# Nanobody variants against TnpB

The target was the IS66 family insertion sequence element accessory protein TnpB.

Target sequence: MEPWIMLFNSFSGLHVYLYRQPTDMRKSFEGLSGIVSSALDANPLSGDVFVFLNKRRDRIKLMLWDRDGFWIFYKRLEKGTFQLPAIDSSMDAVELSYDMLWLMIAGIDSNFIKRRPRYVLKNGTTC

Starting nanobody, numbered sequentially along the chain: EVQLQESGGGLVQAGGSLRLSCAASGSISSIRFMGWYRQAPGKQREVVAVIDLDGETRYVDSVKGRFTISRDNAKNTVYLQMNSLKPEDTAVYYCNVTPKKPPGKQEWGKGTLVTVSS

The two are predicted to dock like this:
Amino acid sequence: MEPWIMLFNSFSGLHVYLYRQPTDMRKSFEGLSGIVSSALDANPLSGDVFVFLNKRRDRIKLMLWDRDGFWIFYKRLEKGTFQLPAIDSSMDAVELSYDMLWLMIAGIDSNFIKRRPRYVLKNGTTC
Amino acid sequence: EVQLQESGGGLVQAGGSLRLSCAASGSISSIRFMGWYRQAPGKQREVVAVIDLDGETRYVDSVKGRFTISRDNAKNTVYLQMNSLKPEDTAVYYCNVTPKKPPGKQEWGKGTLVTVSS
Repeated sequence: MEPWIMLFNSFSGLHVYLYRQPTDMRKSFEGLSGIVSSALDANPLSGDVFVFLNKRRDRIKLMLWDRDGFWIFYKRLEKGTFQLPAIDSSMDAVELSYDMLWLMIAGIDSNFIKRRPRYVLKNGTTC
Repeated sequence: EVQLQESGGGLVQAGGSLRLSCAASGSISSIRFMGWYRQAPGKQREVVAVIDLDGETRYVDSVKGRFTISRDNAKNTVYLQMNSLKPEDTAVYYCNVTPKKPPGKQEWGKGTLVTVSS
């Protein structure tokens, strides 16, 4: 079993938001919380998952509040880049499904996969 | 939408206390959290404390142990008791709500100024 699948199963029932602007990975709890509050107009203490990528898209941070503190999960790719989902939106923050987050973390290019997340597919189109 | 009205700001000396109040009205059944944020001059707005429908409270580290958030469900009012105030607590304090429906666009009050003199 892949360890990151076990982590993301614990996020079931929470909202996942991707910040689409490049983020400096030197930022930690206060810096990332500031982005959530100001740029995303969201609540960093909500328990929702906030996802950040650096400019090169070879580093990802996931931040959430859990009971008495923040968790940050941090992954660096040694080869390649994380692929941003093909979401047709001008917004700086987009909600991800668990499936879209999983594909991005696994390094799978969503452009080669024609399926869309199930809740996005309520528009009647499979990508 | 939710309308928010803050009160209780003012000038206080370091080591003193203030209590902020925020009354919510309108479409209040959609609220997931109520909370307080603050913005010092030239700084980004930062979260201070939030409280959920069950009364569970969450605080940022810089205020933990000094500030207490509470709510009166009958009045749909949230309070921030601020003790042991420091000059670095000087800011405009904003009440807000986090709605239940995603993506959660927060609703904001107009703010109340808290000034802590040394």

All structures and binding outcomes here were predicted by a model, not measured.

## T98L/P103F

Both edits fell in the nanobody's CDR3. T98 had packed against and hydrogen-bonded to target N43, while P103 rested on target Y17. The variant came out far behind the starting design in the prediction, leaving that design as the incumbent. The model could not place the variant reliably. Leucine cannot make threonine's side-chain hydrogen bond, a plausible cost, though the added bulk at 103 may also have mattered.

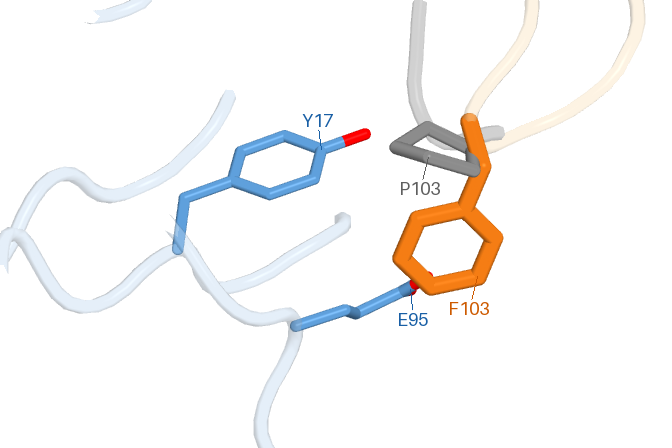
P103F near target Y17 and E95, with the old side chain gray, the new one orange and target residues blue. Each close-up shows one of several predicted models, with close polar atoms joined by dashes; the text counts only contacts that most of the models share.

## F33A/P99H

F33 in CDR1 had packed against target S46, whereas P99 in CDR3 had no lasting contact. By the model, this pair was much less likely to bind than the incumbent. No dependable pose emerged. Alanine may have left a gap where the ring had been, and losing proline could have loosened CDR3.

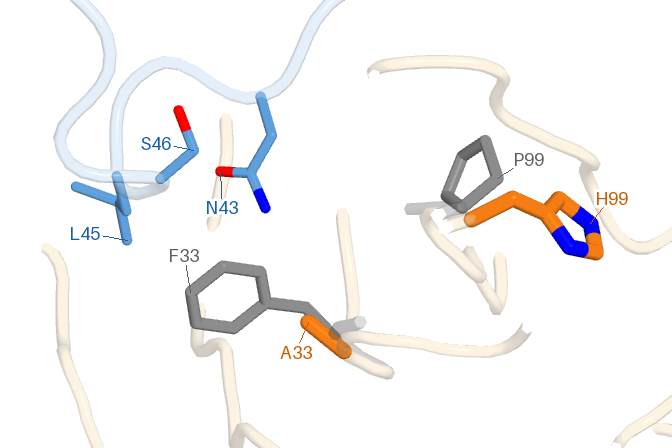
F33A/P99H with target N43, L45 and S46.

## F33E/K105W

Here the ring over target S46 became an acid, and CDR3's K105, which only grazed target D41, became tryptophan. The prediction put the variant far behind, with its placement uncertain. A charge may suit the phenylalanine's packing site poorly, but its effect could not be separated from the tryptophan's.

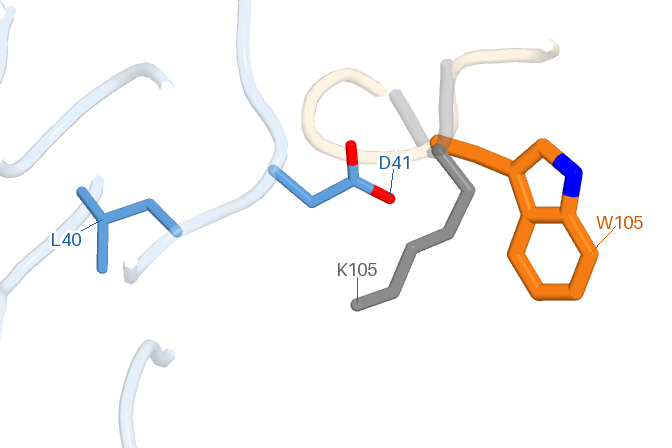
K105W beside target L40 and D41.

## F33M

This single edit replaced the ring against target S46 with a flexible, nonpolar chain. The variant was far less likely to bind, by the model, and had no trustworthy pose. Hydrophobicity alone was apparently insufficient, suggesting that phenylalanine's shape mattered.

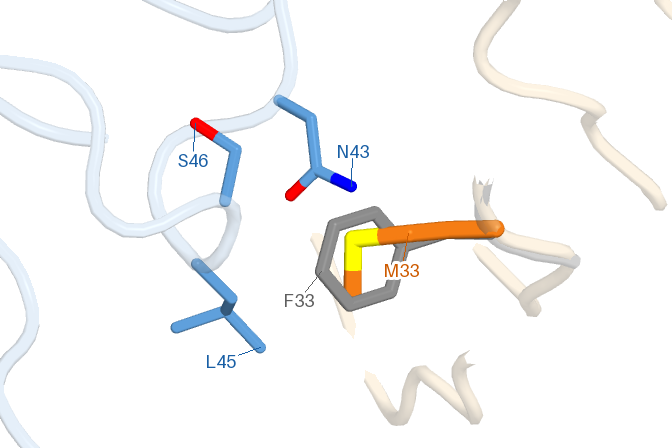
F33M near target N43, L45 and S46.

## F33L/Q106N

Leucine replaced the ring on target S46, and CDR3's Q106 was shortened. That glutamine had packed against target D41 and A42 and hydrogen-bonded to the A42 backbone. The pair came out behind the incumbent in the prediction, and its docking was unresolved. Leucine may have filled the ring's space poorly, or asparagine may have fallen short of the backbone.

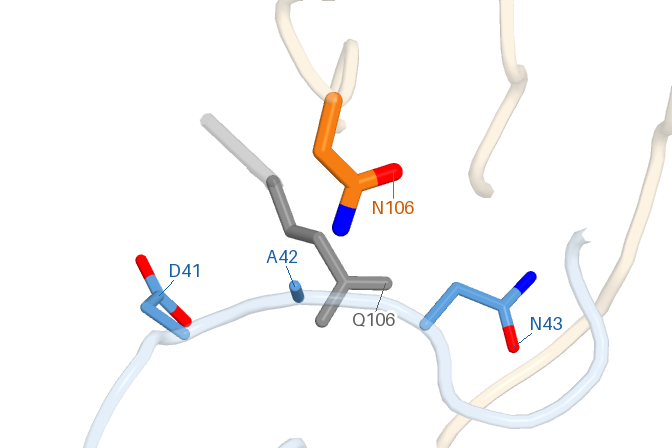
Q106N alongside target D41, A42 and N43.

## R58L/G104S

R58 in CDR2 had hydrogen-bonded to the backbone of target L45 and S46 while lying against L45 and W65. G104 in CDR3 only brushed target D41. The model rated this variant much less likely to bind and settled on no clear pose. Leucine lacks arginine's reach and hydrogen-bond donors, a likely penalty, although serine could also have restricted the CDR3 backbone.

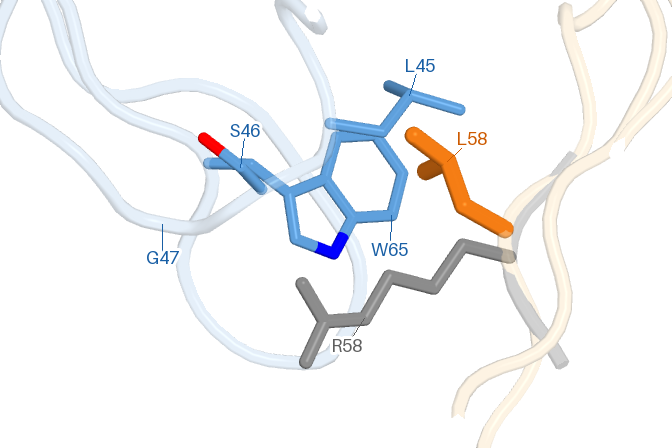
R58L with target L45, S46, G47 and W65.

## R32K/P103L

CDR1's R32 had formed a salt bridge with target D48 and a hydrogen bond to the target's S46 backbone, and P103 lay on target Y17. In the prediction the variant fell behind, with no reliable placement. Lysine keeps the charge but may not serve both partners as arginine's broad tip can. The leucine's share of the loss was unknown.

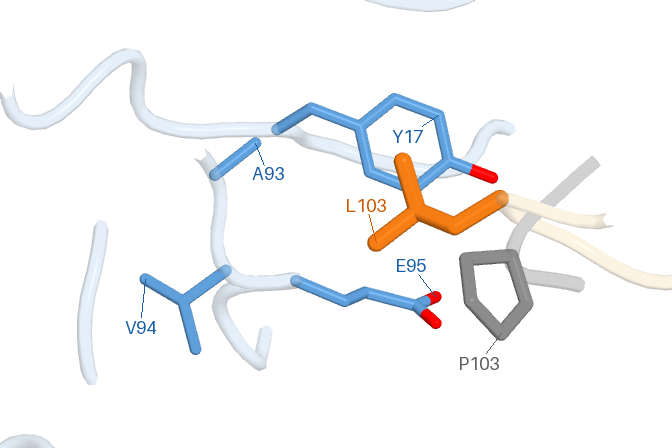
P103L near target Y17, A93, V94 and E95.

## F33W/G104R

The ring against target S46 was enlarged, and the glycine at the edge of target D41 became arginine. By the model, binding was less likely than for the incumbent. The pose was too uncertain to show whether arginine reached the acid. Tryptophan may have been too large, or the loop may have needed glycine's flexibility.

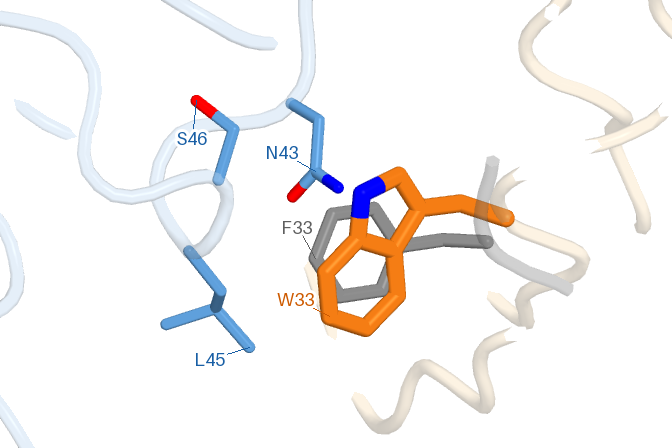
F33W beside target N43, L45 and S46.

## V50H/T98Q

V50 in CDR2 had packed against target L45, and T98 had hydrogen-bonded to target N43. The variant finished far behind in the prediction and lacked a convincing pose. Both replacements were larger and may have crowded this target loop, with histidine also bringing polarity to a nonpolar contact.

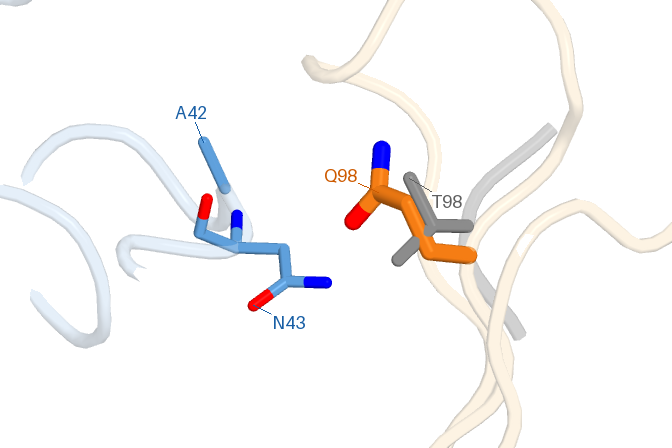
T98Q next to target A42 and N43.

## P102L

P102 in CDR3 had rested against target H15. With leucine there, the nanobody was much less likely to bind, by the model, which could not position it with confidence. The edit gave up proline's rigidity, and a nonpolar side chain may have offered little in return near target H15 and D48.

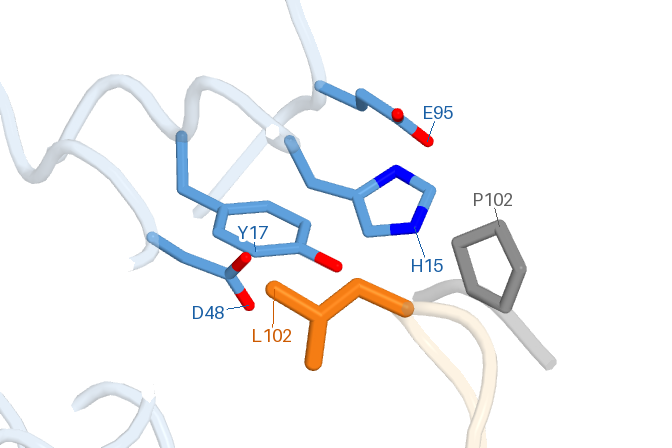
P102L among target H15, Y17, D48 and E95.

## F33L

Leucine again replaced the ring on target S46, this time alone. The prediction placed it far behind the incumbent, without a dependable pose. F33L was therefore damaging by itself, consistent with a need for phenylalanine's shape. The contacts did not explain why the earlier pairing with Q106N had lost less.

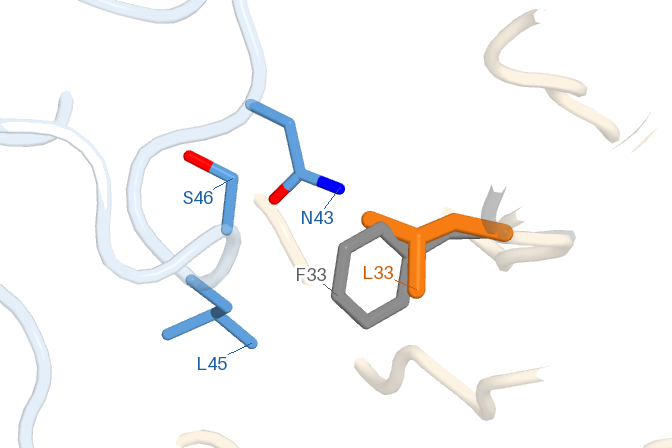
F33L with target N43, L45 and S46.

## P102Q

The proline against target H15 became glutamine. This variant came out far ahead in the prediction and became the incumbent.

Q102 packed against target Y17, A42 and N43, and hydrogen-bonded to the N43 backbone and to S46 and D48. Its neighbours gained contacts too: the nanobody's K101 now lay against target H15 and formed a salt bridge with target E95, while P103 reached target A93. Since leucine had lost here, removing proline was not enough. The likely advantage was an amide that can both donate and accept hydrogen bonds in a polar site.

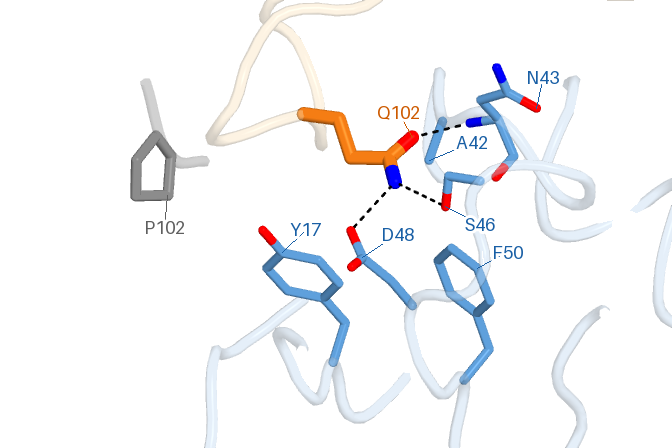
P102Q among target Y17, A42, N43, S46, D48 and F50.

## R58T/P103R

These edits were made on the P102Q incumbent. R58 still bonded to the backbone of target L45 and S46 and packed against L45 and W65, while P103 touched target Y17 and A93. The pair was far less likely to bind, by the model, and its placement was unclear. Threonine was probably too short to replace R58, and arginine at 103 put a charge on a largely nonpolar patch. Either could have caused the loss.

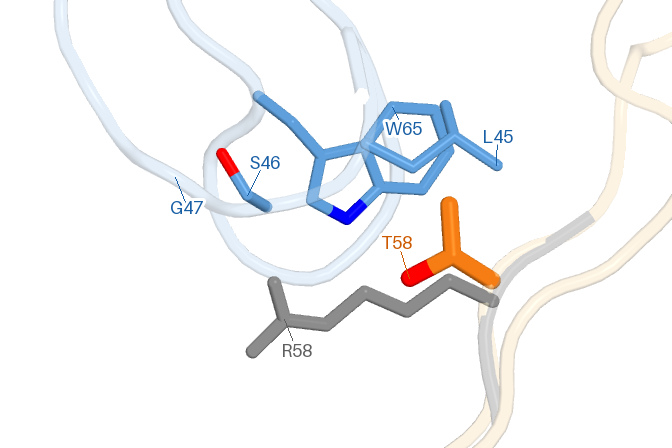
R58T near target L45, S46, G47 and W65.

## K101R/Q106R

In the incumbent's CDR3, K101 touched target H15 and paired with target E95, and Q106 packed against target D41 and A42. The variant came out ahead in the prediction, so both edits were carried forward.

R101 kept the lysine's contacts. R106 kept the glutamine's packing and added a salt bridge to target D41 and hydrogen bonds involving the D41 and A42 backbone. Elsewhere, the nanobody's V47 gained a backbone hydrogen bond to target S37, and its V60 met target L45. Its Y37 lost contact with target S37, and G104 lost backbone bonds to target L40 and D41. Arginines facing acids plausibly helped, but neither edit was tested alone.

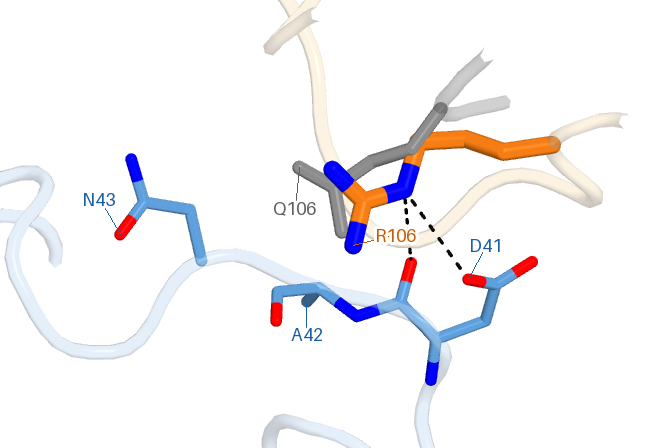
Q106R beside target D41, A42 and N43.

## P99L/P103I

Two CDR3 prolines were replaced: P99, which made no persistent contact, and P103, which lay against target Y17, L40 and A93. By the model, the variant was more likely to bind, and it took over as incumbent.

L99 remained without a regular partner. I103 kept target Y17 and A93, left L40 and reached M91 and V94. The nanobody's R106 lost its salt bridge to target D41 and its packing on A42, and V47 lost its bond to target S37. Isoleucine's branched shape may have fitted this nonpolar patch well, though L99 could have helped by reshaping the loop. Phenylalanine, leucine and arginine at 103 had appeared only in losing pairs on earlier incumbents, so they gave no clean comparison.

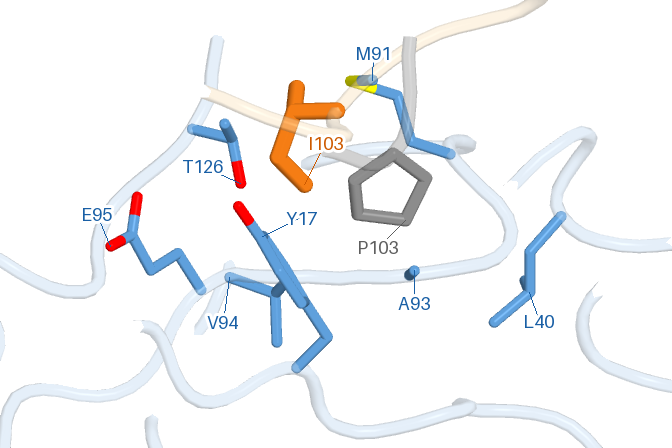
P103I with target Y17, L40, M91, A93, V94, E95 and T126.

## R32T/Y59N

R32 had held target D48 and the S46 backbone, while Y59 in CDR2 only skimmed target L45 and W65. The prediction left this variant far behind the incumbent. T32 made no sustained contact, N59 merely grazed target W65, and the nanobody's I103 slipped off target V94. Losing R32's salt bridge and hydrogen bond was the likeliest cause, though Y59N may have contributed.

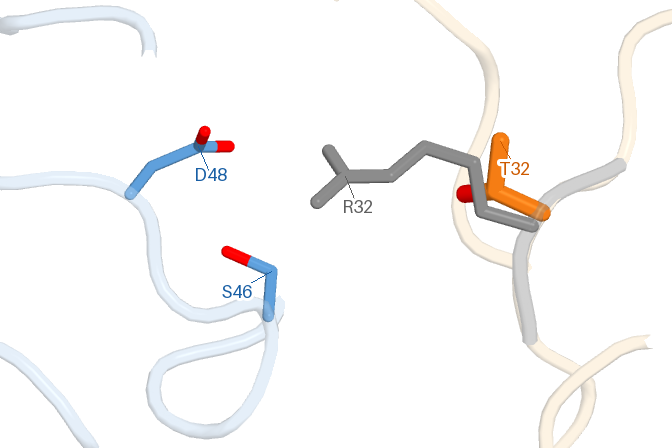
R32T near target S46 and D48.

## V50Y/T98Y

Tyrosines replaced both the valine against target L45 and the threonine bonded to target N43. Binding became much less likely, by the model, and no reliable pose was found. As with V50H/T98Q, larger side chains may have crowded the target loop.

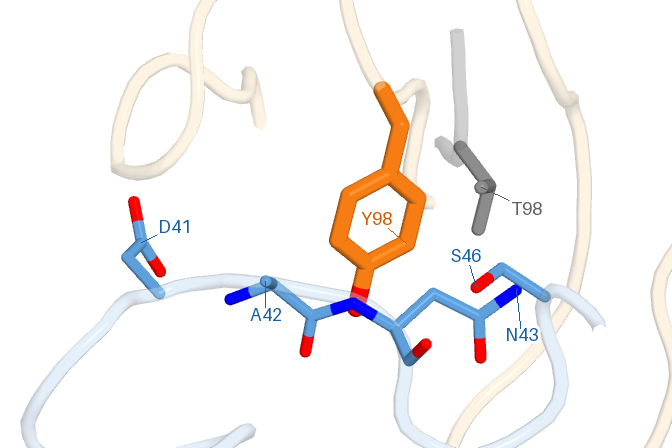
T98Y beside target D41, A42, N43 and S46.

## The resulting design

The best design overall carried P99L/K101R/P102Q/P103I/Q106R. It came out far ahead of the start in the prediction, with a confidently modelled interface.

Final sequence: EVQLQESGGGLVQAGGSLRLSCAASGSISSIRFMGWYRQAPGKQREVVAVIDLDGETRYVDSVKGRFTISRDNAKNTVYLQMNSLKPEDTAVYYCNVTLKRQIGKREWGKGTLVTVSS

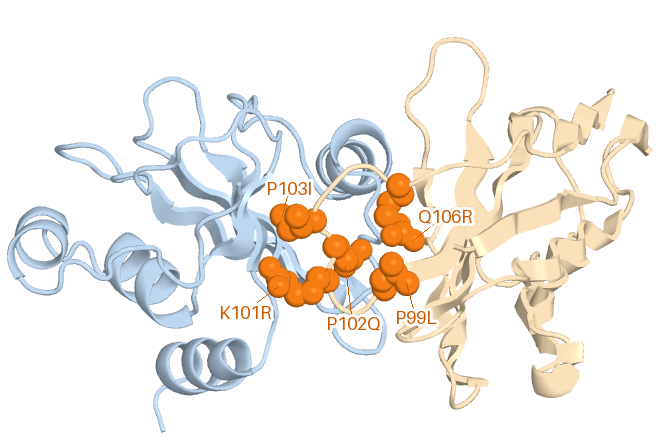
The final complex, with the target pale blue, the nanobody pale orange and side chains changed from the start as orange spheres.

## What the predictions favored

The predictions favored a close grip on the target loop from D41 to D48. The clearest gain came from glutamine at nanobody position 102, hydrogen-bonding to target N43, S46 and D48. Phenylalanine at 33, against target S46, was preferred to every replacement tried.

Evidence from paired edits supported keeping the nanobody's R32 for target D48, R58 for the target's L45 and S46 backbone, and the compact V50 and T98 against target L45 and N43. It also favored nonpolar I103 on the target patch of Y17, M91, A93 and V94, R101 facing target E95, and R106 beside target D41. Untested framework residues completed the modelled interface: Y37, Q44 and R45 met the target helix around S37, R45 and W108 engaged target D41, and V47 packed against target P44 and L45.

The changes to avoid in the nanobody, by these predictions, were replacing F33 or putting leucine at 102 and, less certainly, shortening R32 or R58 or enlarging V50 and T98.